# Substitutions in a minibinder against P2 phage tail completion protein R

The target is P2 phage tail completion protein R (GpR).

Target sequence: MSKLQQLTTFLKANLPDGVCNVEFSSVTDSIQFIPAQRDLGNDQYRMHIKQYDATIAWGRFPYRQVNPDYIGILIDAWLNENDDIDDIQLDLERPSMDVDLNESHQAVVIVTLQLAENVNMREDENGIIPMDGKRWTLCDPDVWIAQEADITGVHA

Starting binder sequence: GNLLMRFMYDGGVPLEAIVDEATGRVTIYRVGEPEPVKVSQIDPEDVAALLRLAKQLYAKFPERPLLKRLIDYLEAQ

Predicted complex (target, then binder):
């Protein structure tokens, strides 16, 4: 699951019911691959960082029932807990929010930010990636979620 | 890169619209389903809502031509 998908899942879980059920959208654009090769140990290797422009939009945000400032706070809370690139300085664009009232009780809310995620591979004899005399496969998209669960109280 | 837009509609499976940067081709899926859907198979209210939000996004970001291609595709249906 991409960071954008994780973030939108987090927003849906923490905003009041119904806010993200109608005219709620996310967009990925301008994908770049930043060289960032690193041996991660445990037969894992980061090939690069995937950086992209992200847009999150609500077509009918109920601003009289839910303060839109919660959007900015929730995004920053998620970003603070999900900063997993500590060895390369990236000047990612901070979240910005535009709110346009188009009806007396609803707003179009558009948030833009940049996101970046590690693209990791692991050794696998059956993998399709040939590098350094070995074969590799893409790591499971859920690897990051498993690390978060370990931090939040998964015990042996 | 290609534009990928996910859209949540009330009471249903989210839609995913993909616009190919090289060809301009628009493909729409119900998320989690392998076959693309025709616009005629989508509830007209959901298509209207998707089109409305895509237009609002394009008005904000006129430098994103793939949003225009999505809008033109939906309007031609």
């Amino acid at each position: 699951m991409s960071k954008l998908q994780q973030l939108t899942t987090f927003l849906k879980a923490n905003l009041p019911d119904g806010v993200c059920n109608v005219e709620f959208s996310s967009v990925t654009d301008s994908i770049q691959f930043i060289p960032a090769q690193r041996d991660l140990g445990n037969d894992q290797y980061r090939m690069h960082i995937k950086q992209y422009d992200a847009t999150i939009a609500w077509g009918r945000f109920p601003y009289r029932q839910v303060n839109p400032d919660y959007i900015g706070i929730l995004i920053d809370a998620w970003l603070n807990e999900n900063d997993d690139i500590d060895d390369i300085q990236l000047d990612l664009e901070r979240p910005s929010m535009d709110v346009d009232l188009n009806e007396s009780h609803q707003a179009v809310v558009i948030v833009t930010l940049q996101l970046a995620e590690n693209v990791n591979m692991r050794e696998d004899e059956n993998g399709i990636i040939p590098m350094d005399g070995k074969r590799w496969t893409l790591c499971d998209p859920d690897v990051w979620i498993a690390q978060e669960a370990d931090i939040t109280g998964v015990h042996a | 890169g290609n534009l990928l837009m996910r859209f949540m509609y009330d009471g249903g499976v989210p839609l995913e619209a993909i616009v190919d940067e090289a060809t301009g081709r628009v493909t729409i899926y119900r998320v989690g389903e392998p076959e693309p859907v025709k616009v005629s198979q989508i509830d007209p209210e959901d298509v209207a809502a998707l089109l409305r939000l895509a237009k609002q996004l394009y008005a904000k970001f006129p430098e994103r031509p793939l949003l225009k291609r999505l809008i033109d595709y939906l309007e031609a249906q």

All structures and binding effects described here are computed predictions rather than measurements.

## Arg52→Leu

Binder Arg52, on the first helix, forms a salt bridge with target Glu23 but also sits near the like-charged target Arg60. With Arg52→Leu, predicted affinity falls sharply, so the starting design remains the current lead. The variant has no reliable bound model. The salt bridge probably matters more than any repulsion that leucine relieves.

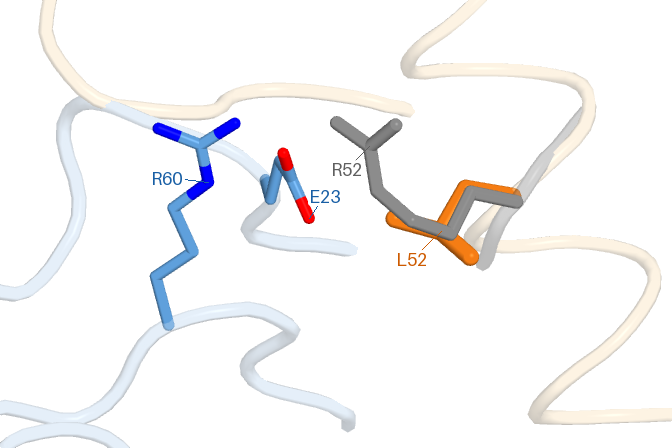
Arg52→Leu laid onto the earlier design's pose, with the old side chain gray, the new one orange, and target Glu23 and Arg60 blue. Only one of the repeated predictions is pictured each time, with dashes for its possible hydrogen bonds; some don't hold up in repeat predictions, and the text doesn't count them.

## Gly1→Ser and Tyr9→Gly

These binder loop residues flank the first strand, with Gly1 grazing target Asp29 and Tyr9 grazing target Asn21. The binder with both substitutions is predicted to outbind the current lead and replaces it.

Ser1 hydrogen-bonds to the backbone of target Ser30, and Gly9 brushes target residues 21 to 23, although binder Asp10 loses its backbone bond to target Asn21. The new hydroxyl, a more flexible turn or both could be responsible.

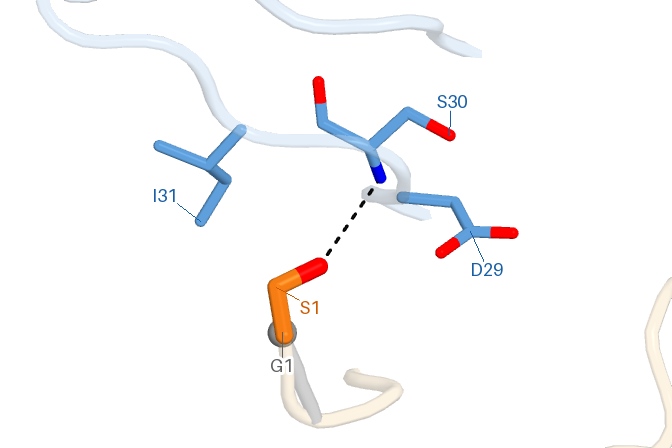
Gly1→Ser beside target Asp29, Ser30 and Ile31.

## Leu3→Ala and Lys60→Met

On the binder's strand, Leu3 rests against target Val27. On its helix, Lys60 lies against target Asp98 and Ile110, forming a salt bridge with the aspartate. Introducing Leu3→Ala and Lys60→Met lowers predicted affinity.

Ala3 makes no lasting contact, and binder Ser1 loses its hydrogen bond. Met60 keeps the packing but cannot pair charges, so either site could account for the loss.

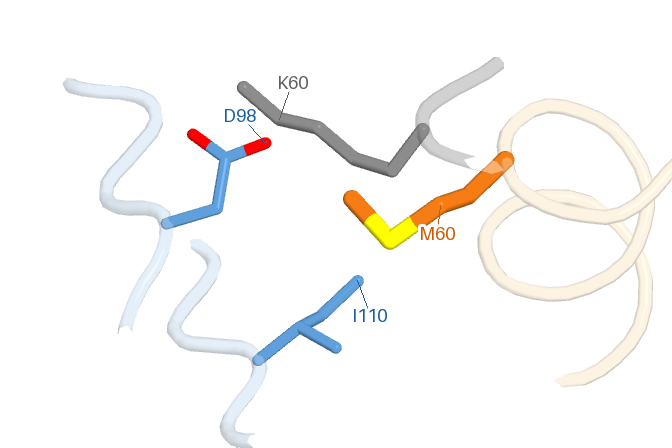
Lys60→Met with target Asp98 and Ile110.

## Leu3→Val and Met8→Val

Binder Leu3 covers target Val27, while binder Met8 touches target Asn21 and pairs its backbone with target Glu23 and Phe24. The computed outcome for valine at both positions, relative to the current lead, is a loss.

Val8 preserves those contacts, but Val3 only skims the target, and binder Ser1 and Arg6 each lose a hydrogen bond. Short reach at position 3 is a plausible cause, though it is not tested alone.

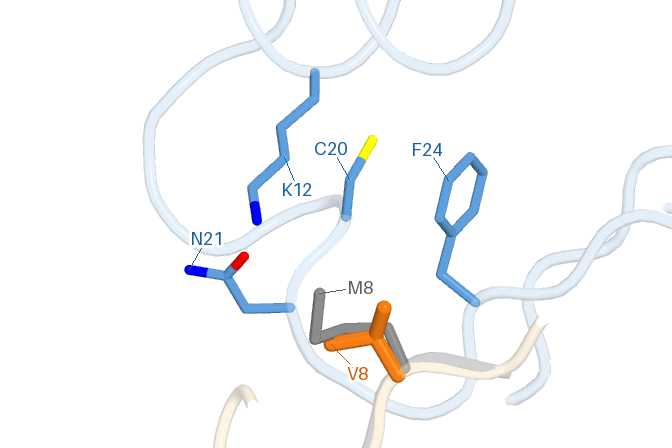
Met8→Val among target Lys12, Cys20, Asn21 and Phe24.

## Leu3→His and Phe7→Leu

Binder Leu3 and Phe7 share a face of the strand, meeting target Val27 and Glu23 respectively. This variant's modelled affinity appears far lower than the current lead's. No dependable pose emerges, so I can only infer that a polar ring at position 3, a smaller side chain at position 7 or both weaken the strand's packing.

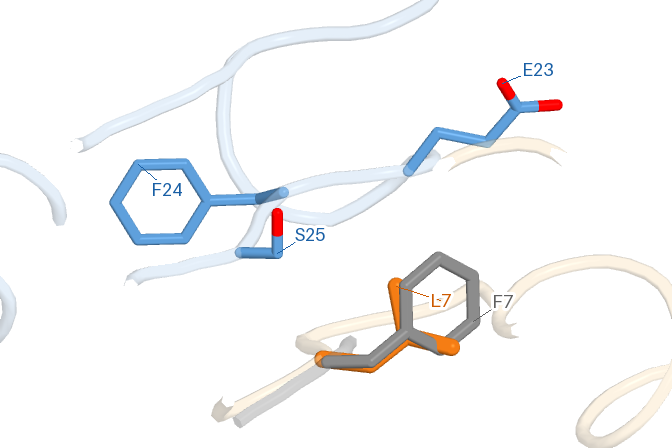
Phe7→Leu near target Glu23, Phe24 and Ser25.

## Met8→Tyr and Phe61→Gln

Binder Met8 leans on target Asn21, and binder Phe61, in the loop after the helix, lies over target Ile110 and Thr112. When they become tyrosine and glutamine, predicted affinity holds steady, and neither is kept.

Tyr8 retains the backbone pairing and packs against target Lys12 and Phe24, while Gln61 hydrogen-bonds to target Thr55. These new contacts may offset the lost phenyl ring.

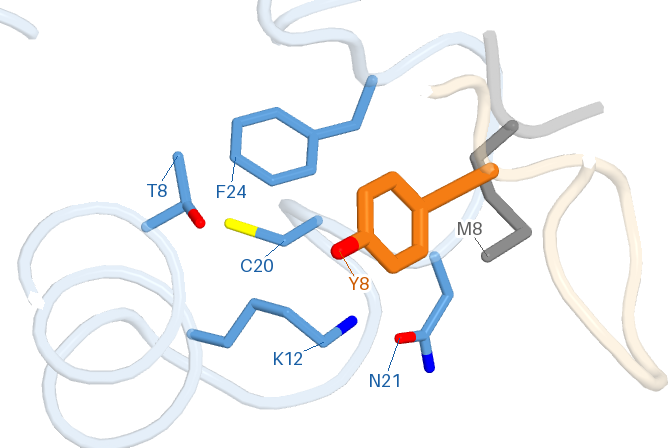
Met8→Tyr with nearby target residues including Lys12, Asn21 and Phe24.

## Asp10→Asn and Arg64→Lys

In the binder's loops, Asp10 lightly contacts target Asn21, Val22 and Arg60, while Arg64 forms a salt bridge with target Asp29 and a hydrogen bond with target Thr55. The variant outbinds the current lead in the prediction, and both substitutions carry forward.

Lys64 keeps only the salt bridge, and Asn10 remains peripheral. However, binder Gly9 and Gly11 gain backbone bonds to target Glu23 and Asn21. That extended pairing may explain the gain, though neither substitution can be credited alone.

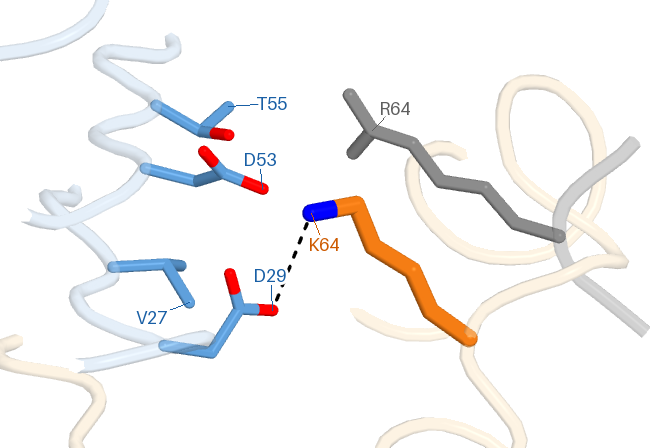
Arg64→Lys with target Val27, Asp29, Asp53 and Thr55.

## Glu33→Leu and Phe61→Val

Binder loop residue Glu33 has no persistent target contact, whereas binder Phe61 covers target Ile110 and Thr112. Introducing leucine and valine, respectively, greatly lowers expected affinity.

Leu33 stays off the interface, Val61 scarcely reaches target Thr55 and Ile110, and binder Gly9 loses its backbone bond. Valine may be too short for this patch, although an indirect cost from Leu33 remains possible.

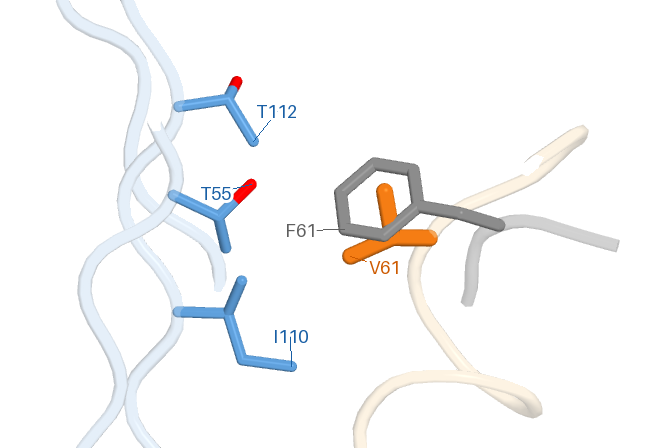
Phe61→Val opposite target Thr55, Ile110 and Thr112.

## Glu35→Leu and Leu57→Ala

Binder Glu35 sits in a loop without a steady target partner, and binder Leu57 reaches from the helix to target Ile110. Against the current lead, the predicted result of this pair is a large loss. The complex cannot be modelled with confidence. Alanine could leave a hole in the hydrophobic interface, but its effect cannot be separated from that of Leu35.

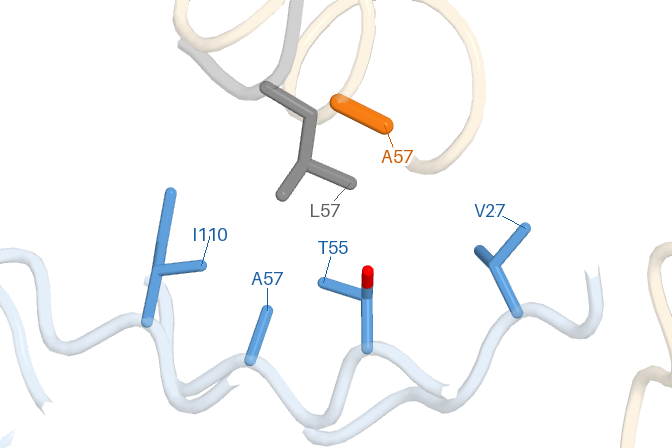
Binder Leu57→Ala facing target Val27, Thr55, Ala57 and Ile110.

## Ala54→Thr

Ala54 lies on the binder's helix and makes no sustained contact with the target. With threonine here, computed affinity looks about the same as the current lead's, so alanine stays. Thr54 does not engage the target either, which probably explains the indifference.

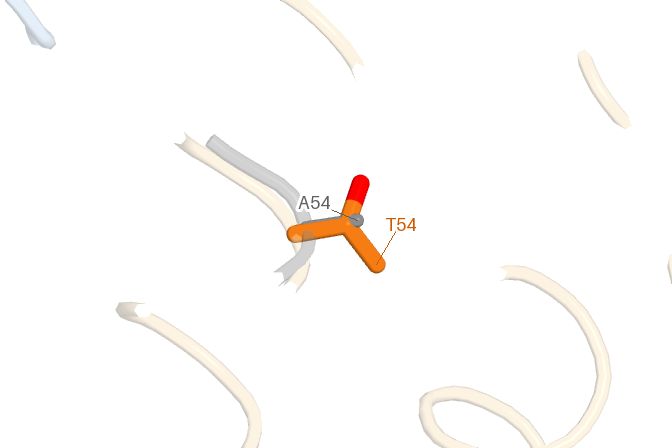
Ala54→Thr, with no target residue close enough to draw.

## Leu57→Ile

Binder Leu57 contacts target Ile110, and isoleucine offers the same volume with different branching. With Leu57→Ile, predicted affinity rises, making this the current lead. The side chain now settles against target Ala57. Since size and hydrophobicity hardly change, a better shape match is the likely reason.

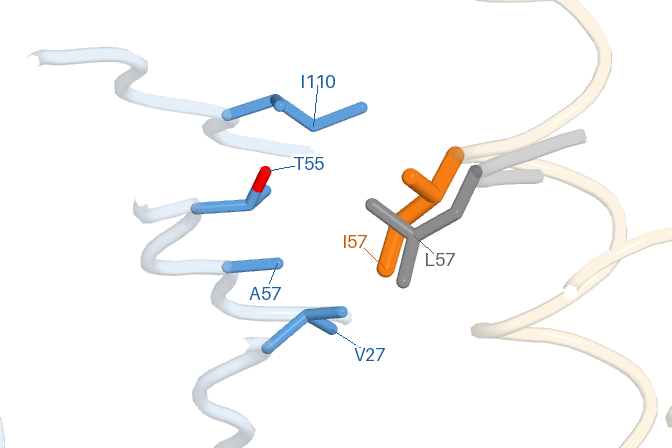
Binder Leu57→Ile facing target Val27, Thr55, Ala57 and Ile110.

## Ala54→Thr alongside Ile57

Binder Ala54, about one helical turn from the new Ile57, still has no target partner. The threonine variant is predicted to match the current lead and is not adopted. Thr54 remains out of contact. Binder Lys64 picks up a salt bridge to target Asp53, without evident benefit.

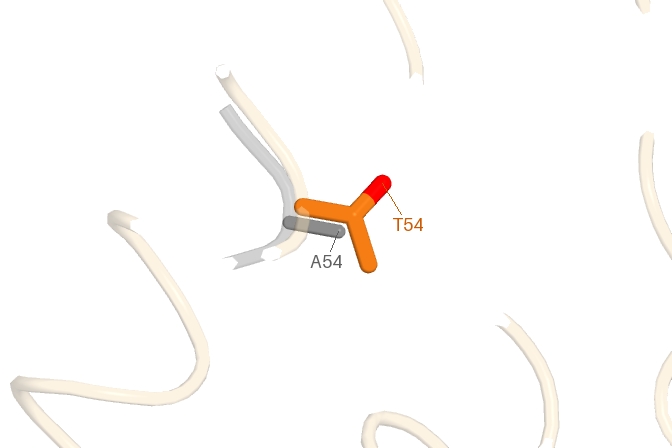
Ala54→Thr, with no target residue within drawing distance.

## Leu3→Glu and Leu53→Phe

Binder Leu3 rests on target Val27, and binder Leu53, in the helix, on target Ala57. Introducing glutamate and phenylalanine sharply lowers modelled affinity, and no credible bound arrangement emerges. A carboxylate beside target Val27 and Asp29 may be unfavorable, and phenylalanine may crowd the helix against the target's sheet.

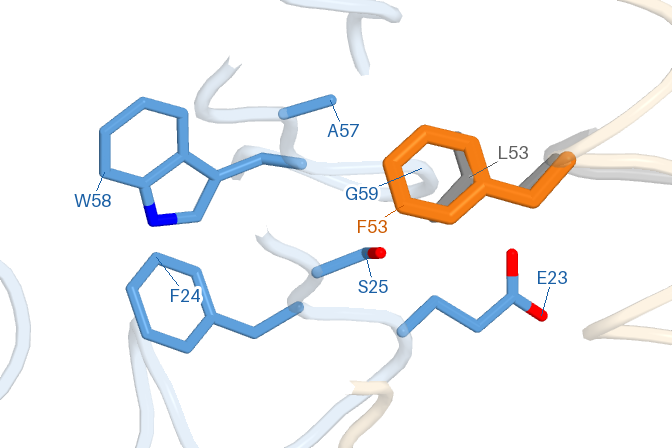
Leu53→Phe near target Glu23, Phe24, Ser25, Ala57, Trp58 and Gly59.

## Ile57→Lys and Phe61→His

Binder Ile57 meets target Ala57, and binder Phe61 meets target Ile110 and Thr112. The predicted outcome for lysine and histidine here is a large loss, which leaves the current lead in place.

There is no trustworthy pose to inspect, but burying a charge and a polar ring against this largely nonpolar patch would likely carry a heavy desolvation cost. Neither substitution is tested alone, so the loss cannot be divided between them.

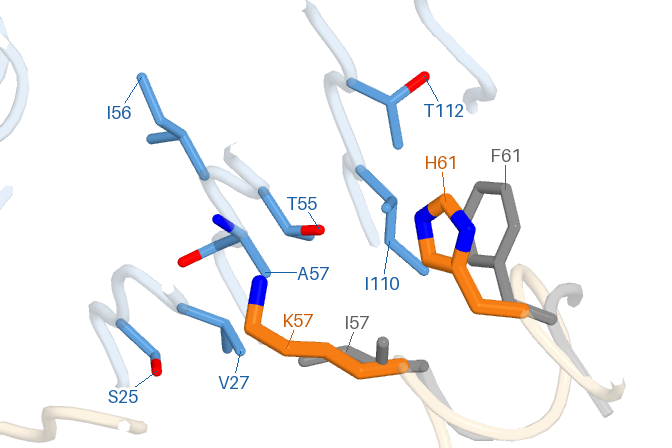
Ile57→Lys and Phe61→His laid onto the earlier design's pose, near target Val27, Thr55, Ala57, Ile110 and Thr112.

## Phe61→Leu

Binder Phe61 spans target Ile110 and Thr112. The leucine variant's computed affinity comes out higher than the current lead's, and it takes over.

Leu61 packs against target Thr112, while binder Lys64 gains packing with target Asp29 and a salt bridge to target Asp53. Leucine plausibly retains reach that valine lacks while letting the loop sit closer than phenylalanine allows.

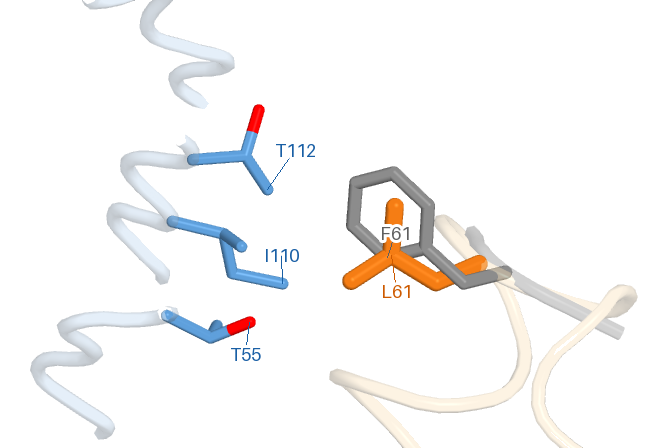
Phe61→Leu opposite target Thr55, Ile110 and Thr112.

## Met5→Leu and Ala54→Thr

Met5, on the binder's strand, contacts target Val27, while binder Ala54 has no target partner. With both substitutions, predicted affinity rises, and both are kept.

Leu5 holds the same contact, Thr54 makes none, and binder Leu53 gains packing against target Ser25. Threonine's earlier neutrality points toward the less flexible Leu5, though a joint effect is possible.

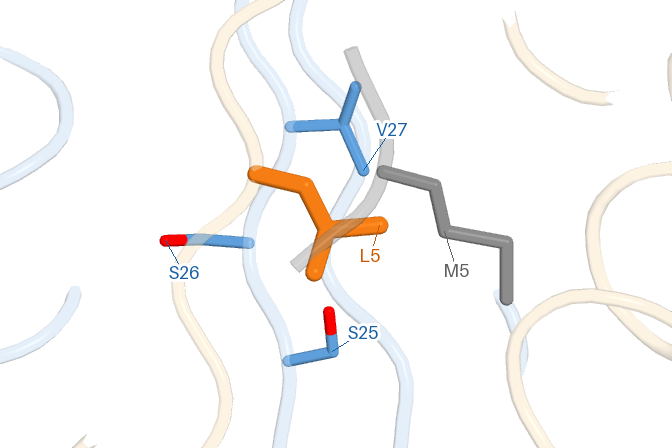
Met5→Leu beside target Ser25, Ser26 and Val27.

## Val31→Asn

Binder Val31 occupies a loop with no stable target contact. The asparagine variant is expected to match the current lead and is set aside. Asn31 finds no partner either. Binder Gly9 loses its backbone bond to target Glu23, suggesting that this bond is dispensable.

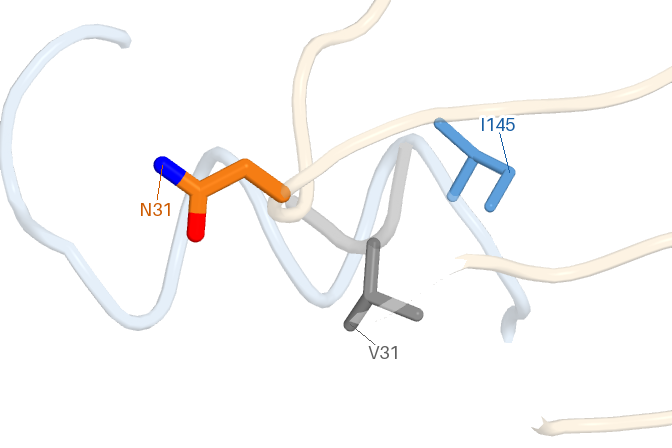
Val31→Asn with target Ile145.

## Leu5→Ala and Lys64→Ser

Binder Leu5 covers target Val27, and binder Lys64 bridges target Asp29 and Asp53. Introducing alanine and serine lowers predicted affinity.

Ala5 only grazes target Ser26 and Val27, and Ser64 trades the salt bridges for a hydrogen bond to target Asp29. Lost packing and lost charge pairing could each contribute.

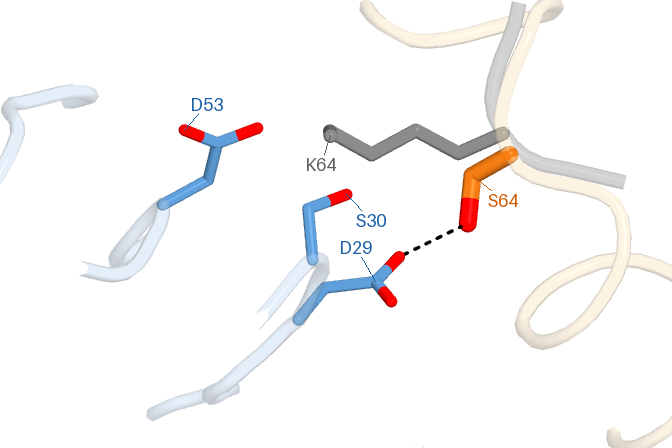
Lys64→Ser near target Asp29, Ser30 and Asp53.

## Arg6→Lys

Arg6, on the binder's strand, makes backbone hydrogen bonds with target Ser25 and Ser26. The computed outcome for lysine is a wash, so arginine stays. Lys6 preserves those bonds and adds one to target Gln5, which may be too exposed to solvent to contribute much.

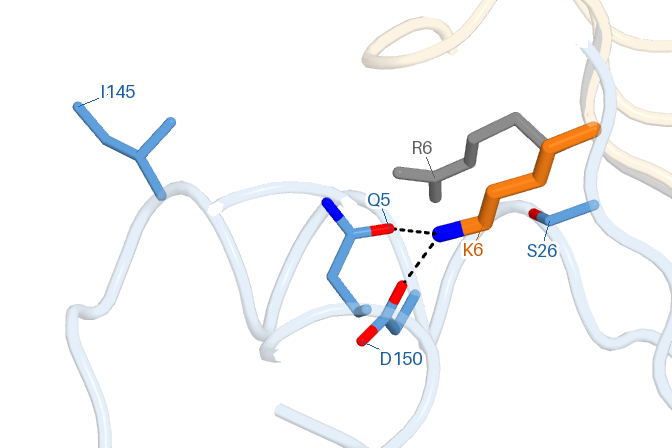
Arg6→Lys with target Gln5, Ser26, Ile145 and Asp150.

## What the predictions favor

The best design carries Gly1→Ser, Met5→Leu, Tyr9→Gly, Asp10→Asn, Ala54→Thr, Leu57→Ile, Phe61→Leu and Arg64→Lys. It is predicted to bind far better than the start, with a confidently modelled interface.

Final binder sequence: SNLLLRFMGNGGVPLEAIVDEATGRVTIYRVGEPEPVKVSQIDPEDVAALLRLTKQIYAKLPEKPLLKRLIDYLEAQ

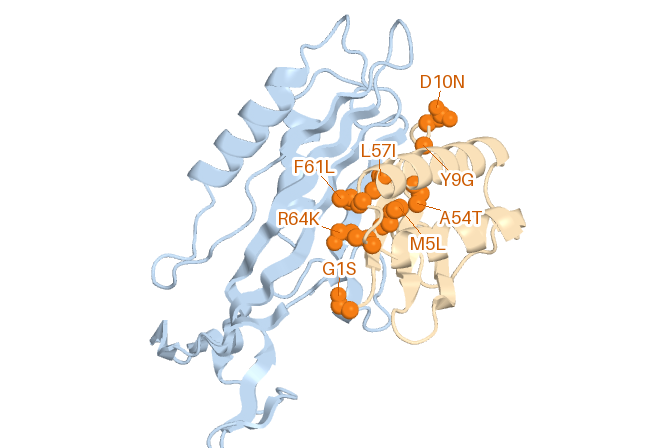
The final complex, with the target pale blue, the binder pale orange and side chains that differ from the start as orange spheres.

The predictions favor a binder strand that pairs with the target's backbone. Binder residues 4, 6 and 8 bond along the stretch from target Thr28 to Glu23, and binder Gly9 and Gly11 extend the pairing toward target Asn21. Binder Leu3 and Leu5 cover target Val27, binder Phe7 lies against target Glu23, and binder Ser1 bonds to the target loop at Ser30 and Ile31.

Beside that strand, medium-sized aliphatic side chains are favored: binder Leu53 and Ile57 over target Ala57, and binder Leu61 against target Thr112. Binder Gln56 and Lys60 add packing at target Val108 and Ile110. Positive charges complement the acidic edges, with binder Arg52 at target Glu23 and binder Lys64 between target Asp29 and Asp53.

The clearest thing to avoid is replacing binder Arg52 with a hydrophobe such as leucine. The predictions also disfavor short side chains at binder positions 3, 5, 57, 61 and 64, charges at 3 or 57, and extra bulk at 53, though these warnings all rest on paired substitutions.